User: The target is the GrdX protein from Lactobacillales: MQIISNNPMVKEQITQQPVIFIDGSYGDVLIEVKRLIVDDHHVLLSHPLSGSIKPNETFYKSILITTTQQSQIDMESLDLIDQALNTYEKFNRNFKTPNWPERVLEDFATIDLDLLESTLQRIRFSPEISVD

The starting nanobody, numbered sequentially, is: QVQLVESGGGLVRTGGSLRLSCAASGSLSSLNVRKWYRQAPGLQREWIATIDSFAKSRYASSVEGRFTGSRENEETVYLYLNNLEPEDTAVYYCEVFDFDTIEYYWGQGTQVTVSS

Modelled complex:
């Protein structure tokens, strides 16, 4: 498993999986993950959206993908990442990302790390996890 | 609306221990970040601990190794204060950040007094 992330807390605190840090936006993380799915046939292991957290409100996203490559593009992964990109673009077109103070940014970074660690726990106790 | 109630404060001698409790009521998302702050007389409010929803607690360097946070459930967290020193005398506040409303909620605080 490997992690694609723009979250500095994930870069600093996750030591047991490879972290590919993206110095960029949430959108830049999504674009890089799509490239890895399309070009390198990696599979999504986590959802590219953060549930009820609106994608225009947070700056941070960490996405878990396989290190192994499929022989073909995983179409479920491609569908999910395309839906996430469309949702991200719709929200960012319609709503400005607030200029949050540092403490709010830190809380968004914290919940991104928490969601990632919850997903890692589920994989350890269940080698195959839901695509949802 | 979310309401927080801190409890468990009191008077204790140097080297003593206390357990603080923070209980939330009302409509709180299961995704929430709970924090502990303290404010000594005449000083600014100081962050001391973060209790995460799923995995880890984080601490300010001033209390690391002496204070331990834990989560009982989605509503209630604890802060264990060990090896207390007079400099730990403060009102201790619990805070929650609700990701649904993008709002912070605070309790009224609980007083901790450490005598020499």
């Amino acid at each position: 498993m490997q992690i694609i992330s723009n979250n500095p807390m994930v870069k600093e605190q996750i030591t047991q999986q490879p972290v590919i840090f993206i110095d960029g936006s949430y959108g830049d993380v999504l674009i890089e993950v799509k490239r890895l799915i399309v070009d390198d046939h990696h599979v999504l292991l986590s959802h590219p959206l953060s549930g009820s957290i609106k994608p225009n409100e947070t700056f941070y996203k960490s996405i878990l993908i396989t290190t192994t490559q499929q022989s073909q593009i995983d179409m479920e992964s491609l569908d999910l990442i395309d839906q996430a990109l469309n949702t991200y673009e719709k929200f960012n077109r319609n709503f400005k990302t607030p200029n949050w103070p540092e403490r709010v940014l830190e809380d968004f970074a914290t919940i991104d790390l928490d969601l990632l660690e919850s997903t890692l726990q589920r994989i350890r106790f269940s080698p195959e996890i839901s695509v949802d | 609306q979310v309401q927080l109630v801190e409890s468990g404060g009191g008077l204790v001698r140097t080297g003593g221990s206390l357990r603080l409790s923070c209980a939330a009521s009302g409509s709180l998302s299961s995704l929430n970040v709970r924090k502990w702050y303290r404010q000594a007389p005449g000083l600014q409010r100081e962050w001391i601990a973060t209790i995460d929803s799923f995995a880890k607690s984080r601490y300010a360097s001033s209390v690391e190794g002496r204070f331990t946070g834990s989560r009982e459930n989605e509503e209630t967290v604890y802060l264990y204060l060990n090896n207390l020193e007079p400099e730990d005398t403060a009102v201790y506040y619990c805070e929650v950040f609700d990701f649904d409303t993008i709002e912070y909620y605070w309790g009224q605080g609980t007083q901790v007094t450490v005598s020499s």

Reply: All structures and outcomes here are computed, with each effect on binding inferred from a model of the complex rather than measured.

User: What happens in the first trial, F99D/Y104S in CDR3?

Reply: It ranks lower than the starting design, which stays the parent. In the parent, F99 lies against target I53, D107, F108 and I111, while Y104 rests on target R103, V104 and D107 and hydrogen-bonds to D107. The variant cannot be placed reliably. Losing the rings and putting an acid near D107 could both hurt, but the mutations are not separated.

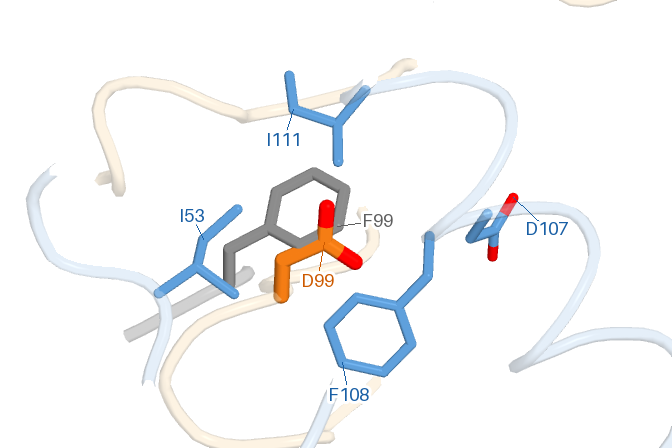
F99D, with the variant laid onto the parent's pose, shows the old side chain in gray, the new one in orange and target I53, D107, F108 and I111 in blue. Here and below, any dashes link polar atoms that lie close in one sampled model; a bond that most other predictions lack is treated as absent in the text.

User: What about S53R in CDR2?

Reply: Predicted binding is much stronger, and S53R is carried forward. Both serine and arginine hydrogen-bond to target D114 through the backbone, so the direct contact does not explain the gain. Nearby, binder F54 gains a backbone hydrogen bond to target Q121, binder A55 meets target L113, and binder L31 trades target I111 for I53. The loops may simply settle better in this model.

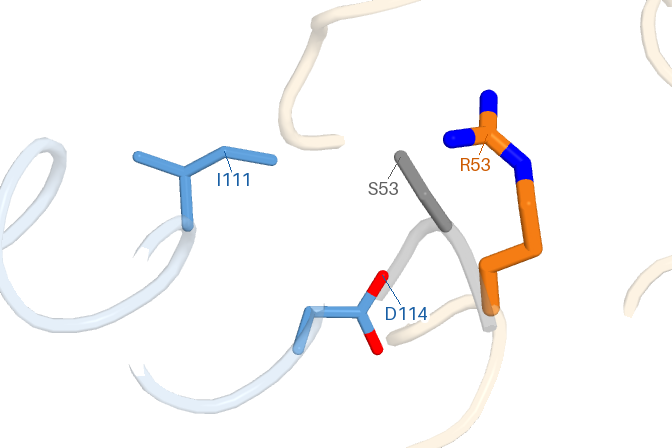
S53R is shown with target I111 and D114.

User: And D52Y/A55K, both in CDR2?

Reply: That pair ranks far lower and is dropped. Y52 removes a negative charge near target D114 and touches target T110. The parent's A55 fits against target L113 and E117, with a backbone hydrogen bond to D114. K55 keeps the packing and hydrogen-bonds to target Q13, but loses the D114 bond, and binder R58 lets go of target M9 and T110. The added bulk may displace the loop, though either mutation could be responsible.

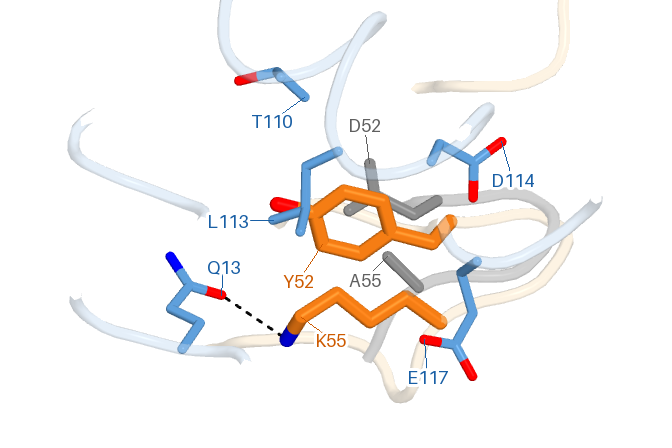
D52Y/A55K is shown with target Q13, T110, L113, D114 and E117.

User: How does A55Y/R58H fare in the same loop?

Reply: It is predicted to bind much more weakly than the parent. Y55 only grazes target E117, giving up alanine's contacts with L113 and D114. H58 hydrogen-bonds to target Q13 in place of arginine's contacts with M9 and T110, and binder F54 loses hold of D114. CDR2 seems less well seated, but the blame cannot be divided.

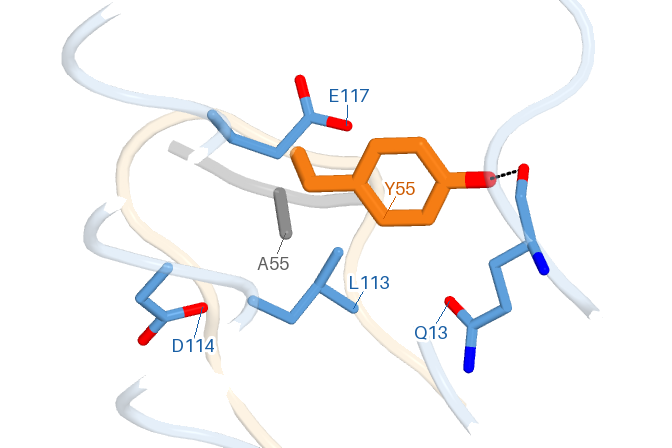
A55Y is shown with target Q13, L113, D114 and E117.

User: What does Y104H do in CDR3?

Reply: The design ranks far lower, so the parent stays. Tyrosine covers target R103 and V104 and hydrogen-bonds to D107, whereas the histidine variant has no trustworthy pose. A shorter, more polar ring probably cannot supply both that packing and that reach.

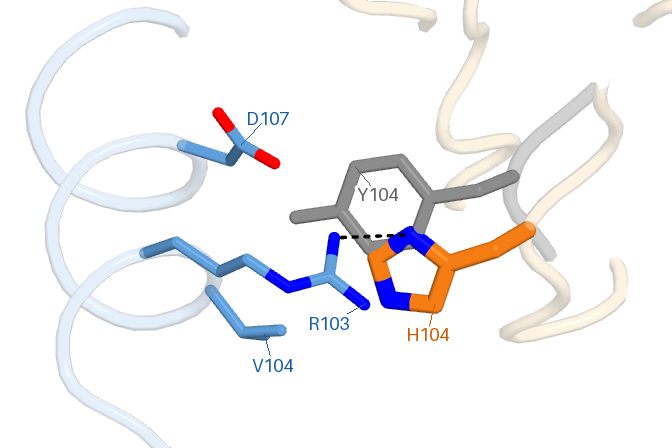
Y104H is shown with target R103, V104 and D107.

User: And V33A, in CDR1?

Reply: Predicted binding is much weaker, and valine is kept. V33 sits against target T110, which alanine hardly reaches. Binder N32 and F97 pick up target I111, but binder L31 leaves target I53, and binder R53 and F54 lose their backbone hydrogen bonds to D114. Valine's branched side chain may fill a space that helps position the neighboring loops.

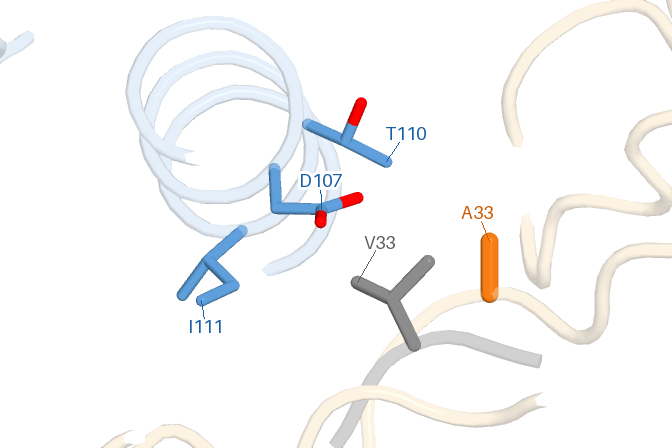
V33A is shown with target D107, T110 and I111.

User: What comes of F99L in CDR3?

Reply: It ranks about level with the parent and is not adopted. Leucine keeps phenylalanine's contacts with target I53, F108 and I111 but loses D107, while binder V33 gains D107 and I111. This patch appears to accept a nonpolar side chain without needing a ring.

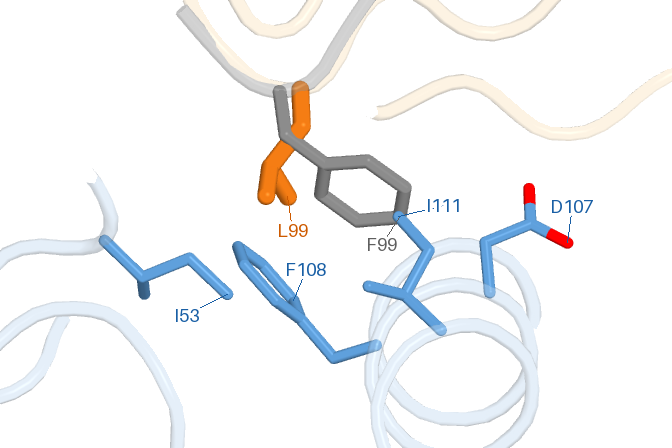
F99L is shown with target I53, D107, F108 and I111.

User: And exchanging the aromatics, with F99Y/Y104F?

Reply: The variant ranks far below the parent, which remains in place. Its pose is too uncertain to read contacts from. Chemically, Y99 brings a hydroxyl to the largely nonpolar patch at target I53, F108 and I111, while F104 lacks the hydroxyl that can bond to target D107. Either change could be costly.

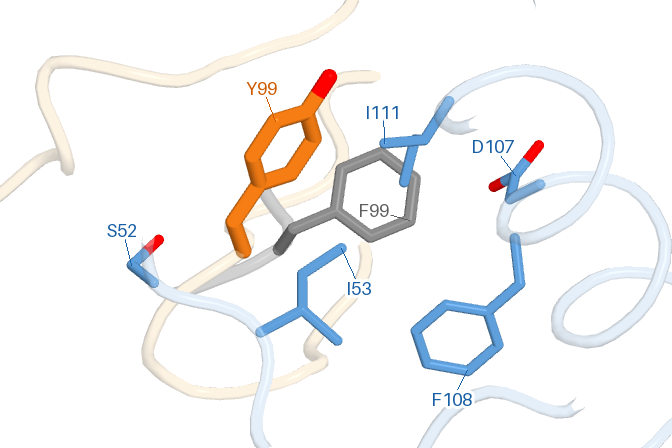
F99Y is shown with target S52, I53, D107, F108 and I111.

User: How about R58F in CDR2?

Reply: It is predicted to bind far more weakly and is set aside. R58 lies along target M9 and hydrogen-bonds to T110, and with phenylalanine the model finds no dependable pose. A rigid, nonpolar ring cannot donate that bond, and may fit less well than arginine's long, flexible chain.

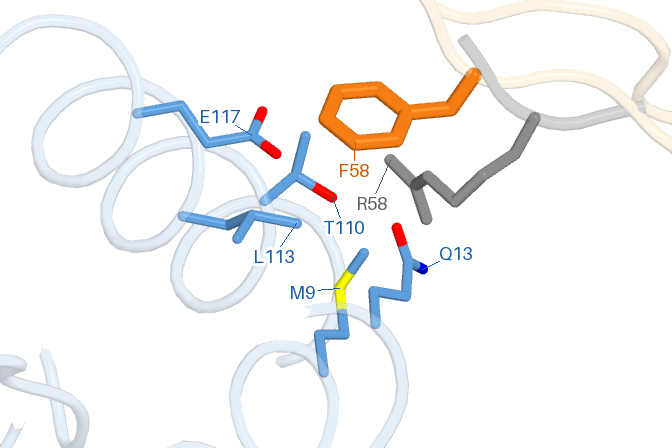
R58F is shown with target M9, Q13, T110, L113 and E117.

User: What happens with A55G?

Reply: Predicted binding is much weaker, so alanine stays. The complex becomes uncertain, leaving no new contacts to compare. Glycine removes the methyl group that sits by target L113 and E117, and it may loosen the backbone that bonds to D114. The lysine and tyrosine variants also fare poorly, which hints at a snug site, though each carries a second mutation.

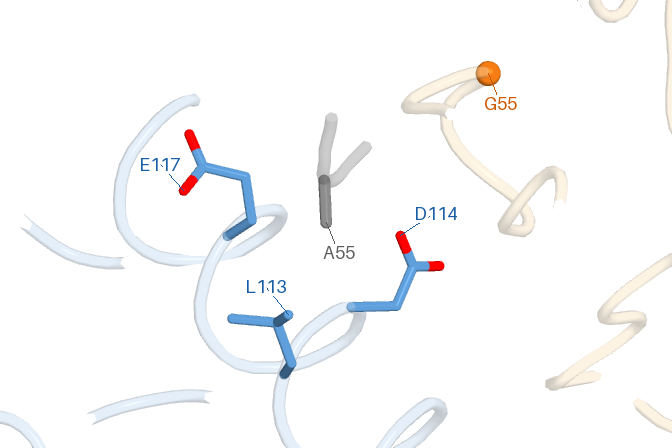
A55G, with the variant laid onto the parent's pose, is shown with target L113, D114 and E117.

User: And R53Q?

Reply: This ranks lower, and the parent keeps arginine. Glutamine makes the same backbone hydrogen bond to target D114, and binder L31 regains target I111. Losing a positive charge near an acidic helix might matter in this parent, but the contacts offer no clear explanation.

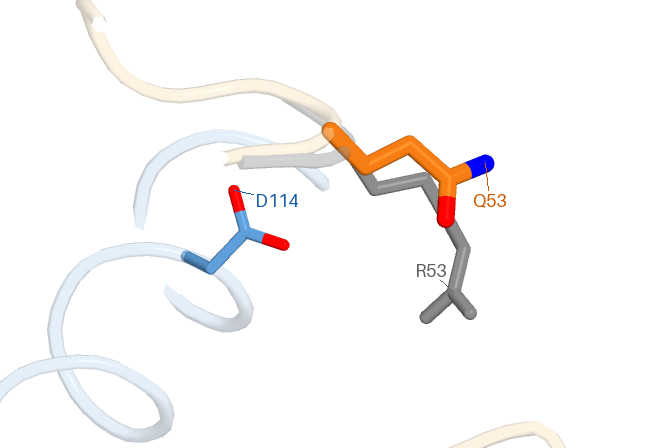
R53Q is shown with target D114.

User: What about K56S/F99M, spanning CDR2 and CDR3?

Reply: The pair is predicted to bind more tightly and joins S53R in the new parent. K56 only brushes target Q13, whereas S56 hydrogen-bonds to target E117. M99 keeps target F108 and I111, exchanging I53 and D107 for T58, and its flexible, nonpolar chain plausibly suits that patch. Binder L31 and V33 both gain I111, and V33 also gains D107. Binder F54 loses its D114 contacts, while binder R53 swaps its backbone bond to D114 for a salt bridge. Neither mutation can be credited alone.

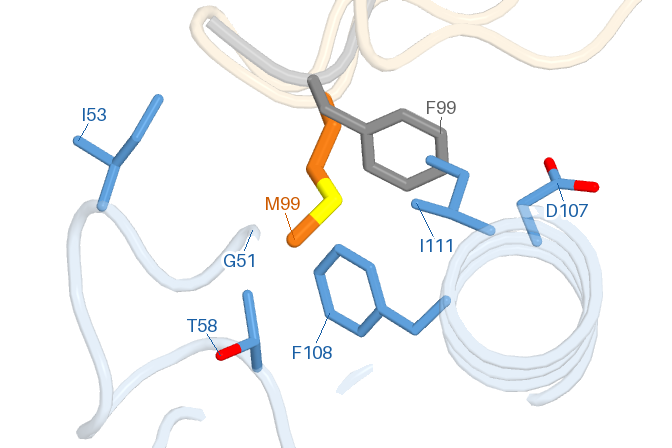
F99M is shown with target G51, I53, T58, D107, F108 and I111.

User: What if serine goes back in, with R53S?

Reply: Predicted binding is essentially unchanged, and R53 stays. The salt bridge to target D114 gives way to a backbone hydrogen bond. Binder F54 recovers D114 and binder A55 recovers L113, while binder S56 loses its bond to E117. These exchanges may offset one another. Arginine's earlier advantage thus seems to depend on the surrounding sequence.

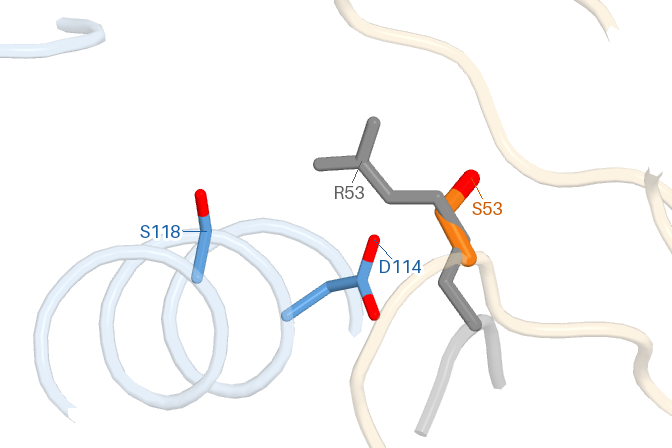
R53S is shown with target D114 and S118.

User: And F97V in CDR3?

Reply: It ranks about the same, leaving the parent as it is. F97 lies against target D107, F108 and I111, while valine only skims D107. In CDR2, binder R53 and F54 regain backbone bonds to D114 as the R53 salt bridge and the S56 bond to E117 disappear. That may compensate, or the ring may contribute less than its contacts suggest.

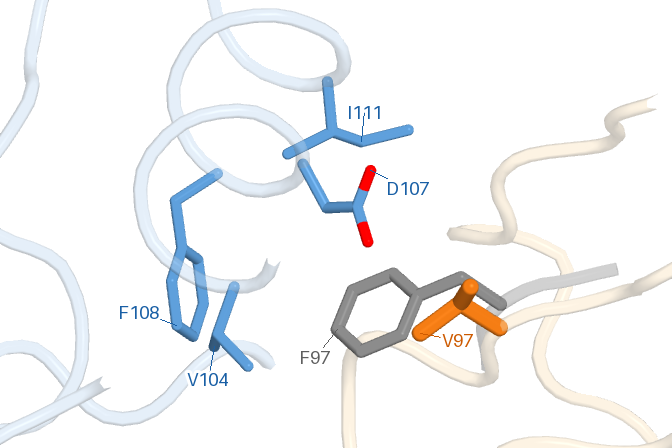
F97V is shown with target V104, D107, F108 and I111.

User: How does D100G/Y104R turn out, both in CDR3?

Reply: It ranks much lower and is not kept. Position 100 hardly meets the target either way, grazing I53 as aspartate and S52 as glycine. R104 forms a salt bridge with target D107, but loses tyrosine's contact with V104 and puts a positive charge beside target R103. Binder R53 also loses its salt bridge to D114. Given the histidine result, replacing Y104 is the likelier cause, although glycine could also loosen the loop.

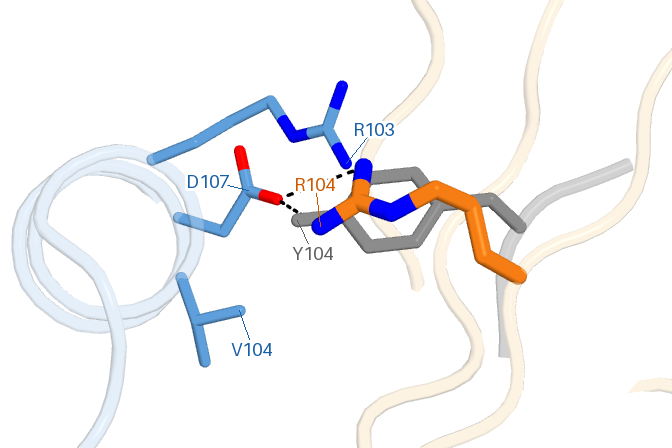
Y104R is shown with target R103, V104 and D107.

User: What does D52L do in CDR2?

Reply: Predicted binding is stronger, and this design becomes the parent. D52 holds a negative charge close to target D114 and E117, whereas leucine is neutral and nestles against T110 and D114. Binder R53 and F54 regain backbone bonds to D114, at the cost of the R53 salt bridge and the S56 bond to E117. Relief of repulsion, together with a good fit, is a likely reason. Tyrosine removes the charge too, but it is bulkier and appears only alongside A55K.

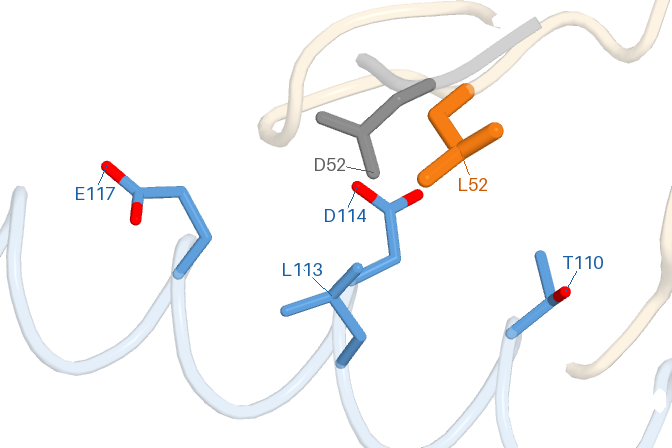
D52L is shown with target T110, L113, D114 and E117.

User: Which design is best overall?

Reply: The one carrying D52L/S53R/K56S/F99M, which ranks far above the start and has a confidently predicted interface.

Its sequence is: QVQLVESGGGLVRTGGSLRLSCAASGSLSSLNVRKWYRQAPGLQREWIATILRFASSRYASSVEGRFTGSRENEETVYLYLNNLEPEDTAVYYCEVFDMDTIEYYWGQGTQVTVSS

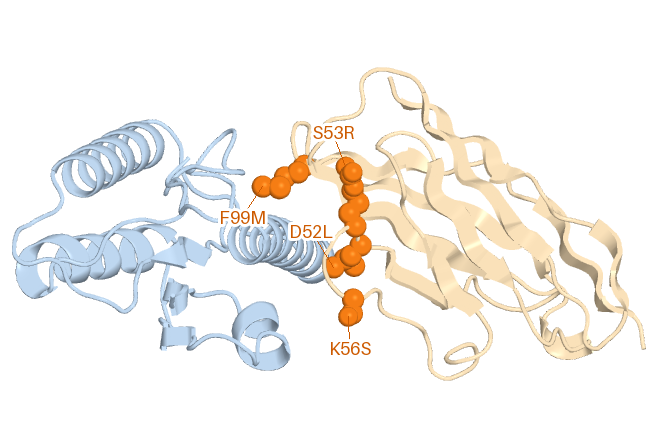
The whole final complex shows the target in pale blue, the binder in pale orange and the side chains that differ from the start as orange spheres.

User: So what does this target want from a binder?

Reply: The predictions favor a close fit along the target's helical stretch from R103 to Q121. At one end, they favor binder Y104, whose ring packs on R103 and V104 and whose hydroxyl can reach D107. Binder Y37 and E95 bond to target R103, and binder K35 pairs with D107, though no trial varies them.

In the middle, nonpolar side chains are favored: valine at binder 33 against target T110, and methionine, leucine or phenylalanine at binder 99 against F108 and I111. Binder 97 tolerates valine in place of its ring.

Around target D114 and E117, the models favor leucine at binder 52, alanine at 55 and a CDR2 backbone able to hydrogen-bond to D114, with binder R58 reaching M9 and T110. Arginine at binder 53 helps in one setting and ties with serine in another, while S56 is supported only together with M99.

The predictions argue against an acid at binder 52, shrinking V33 or A55, and replacing Y104 or R58. Less certainly, because those mutations come in pairs, they also disfavor bulk at binder 55 and polar groups at 99.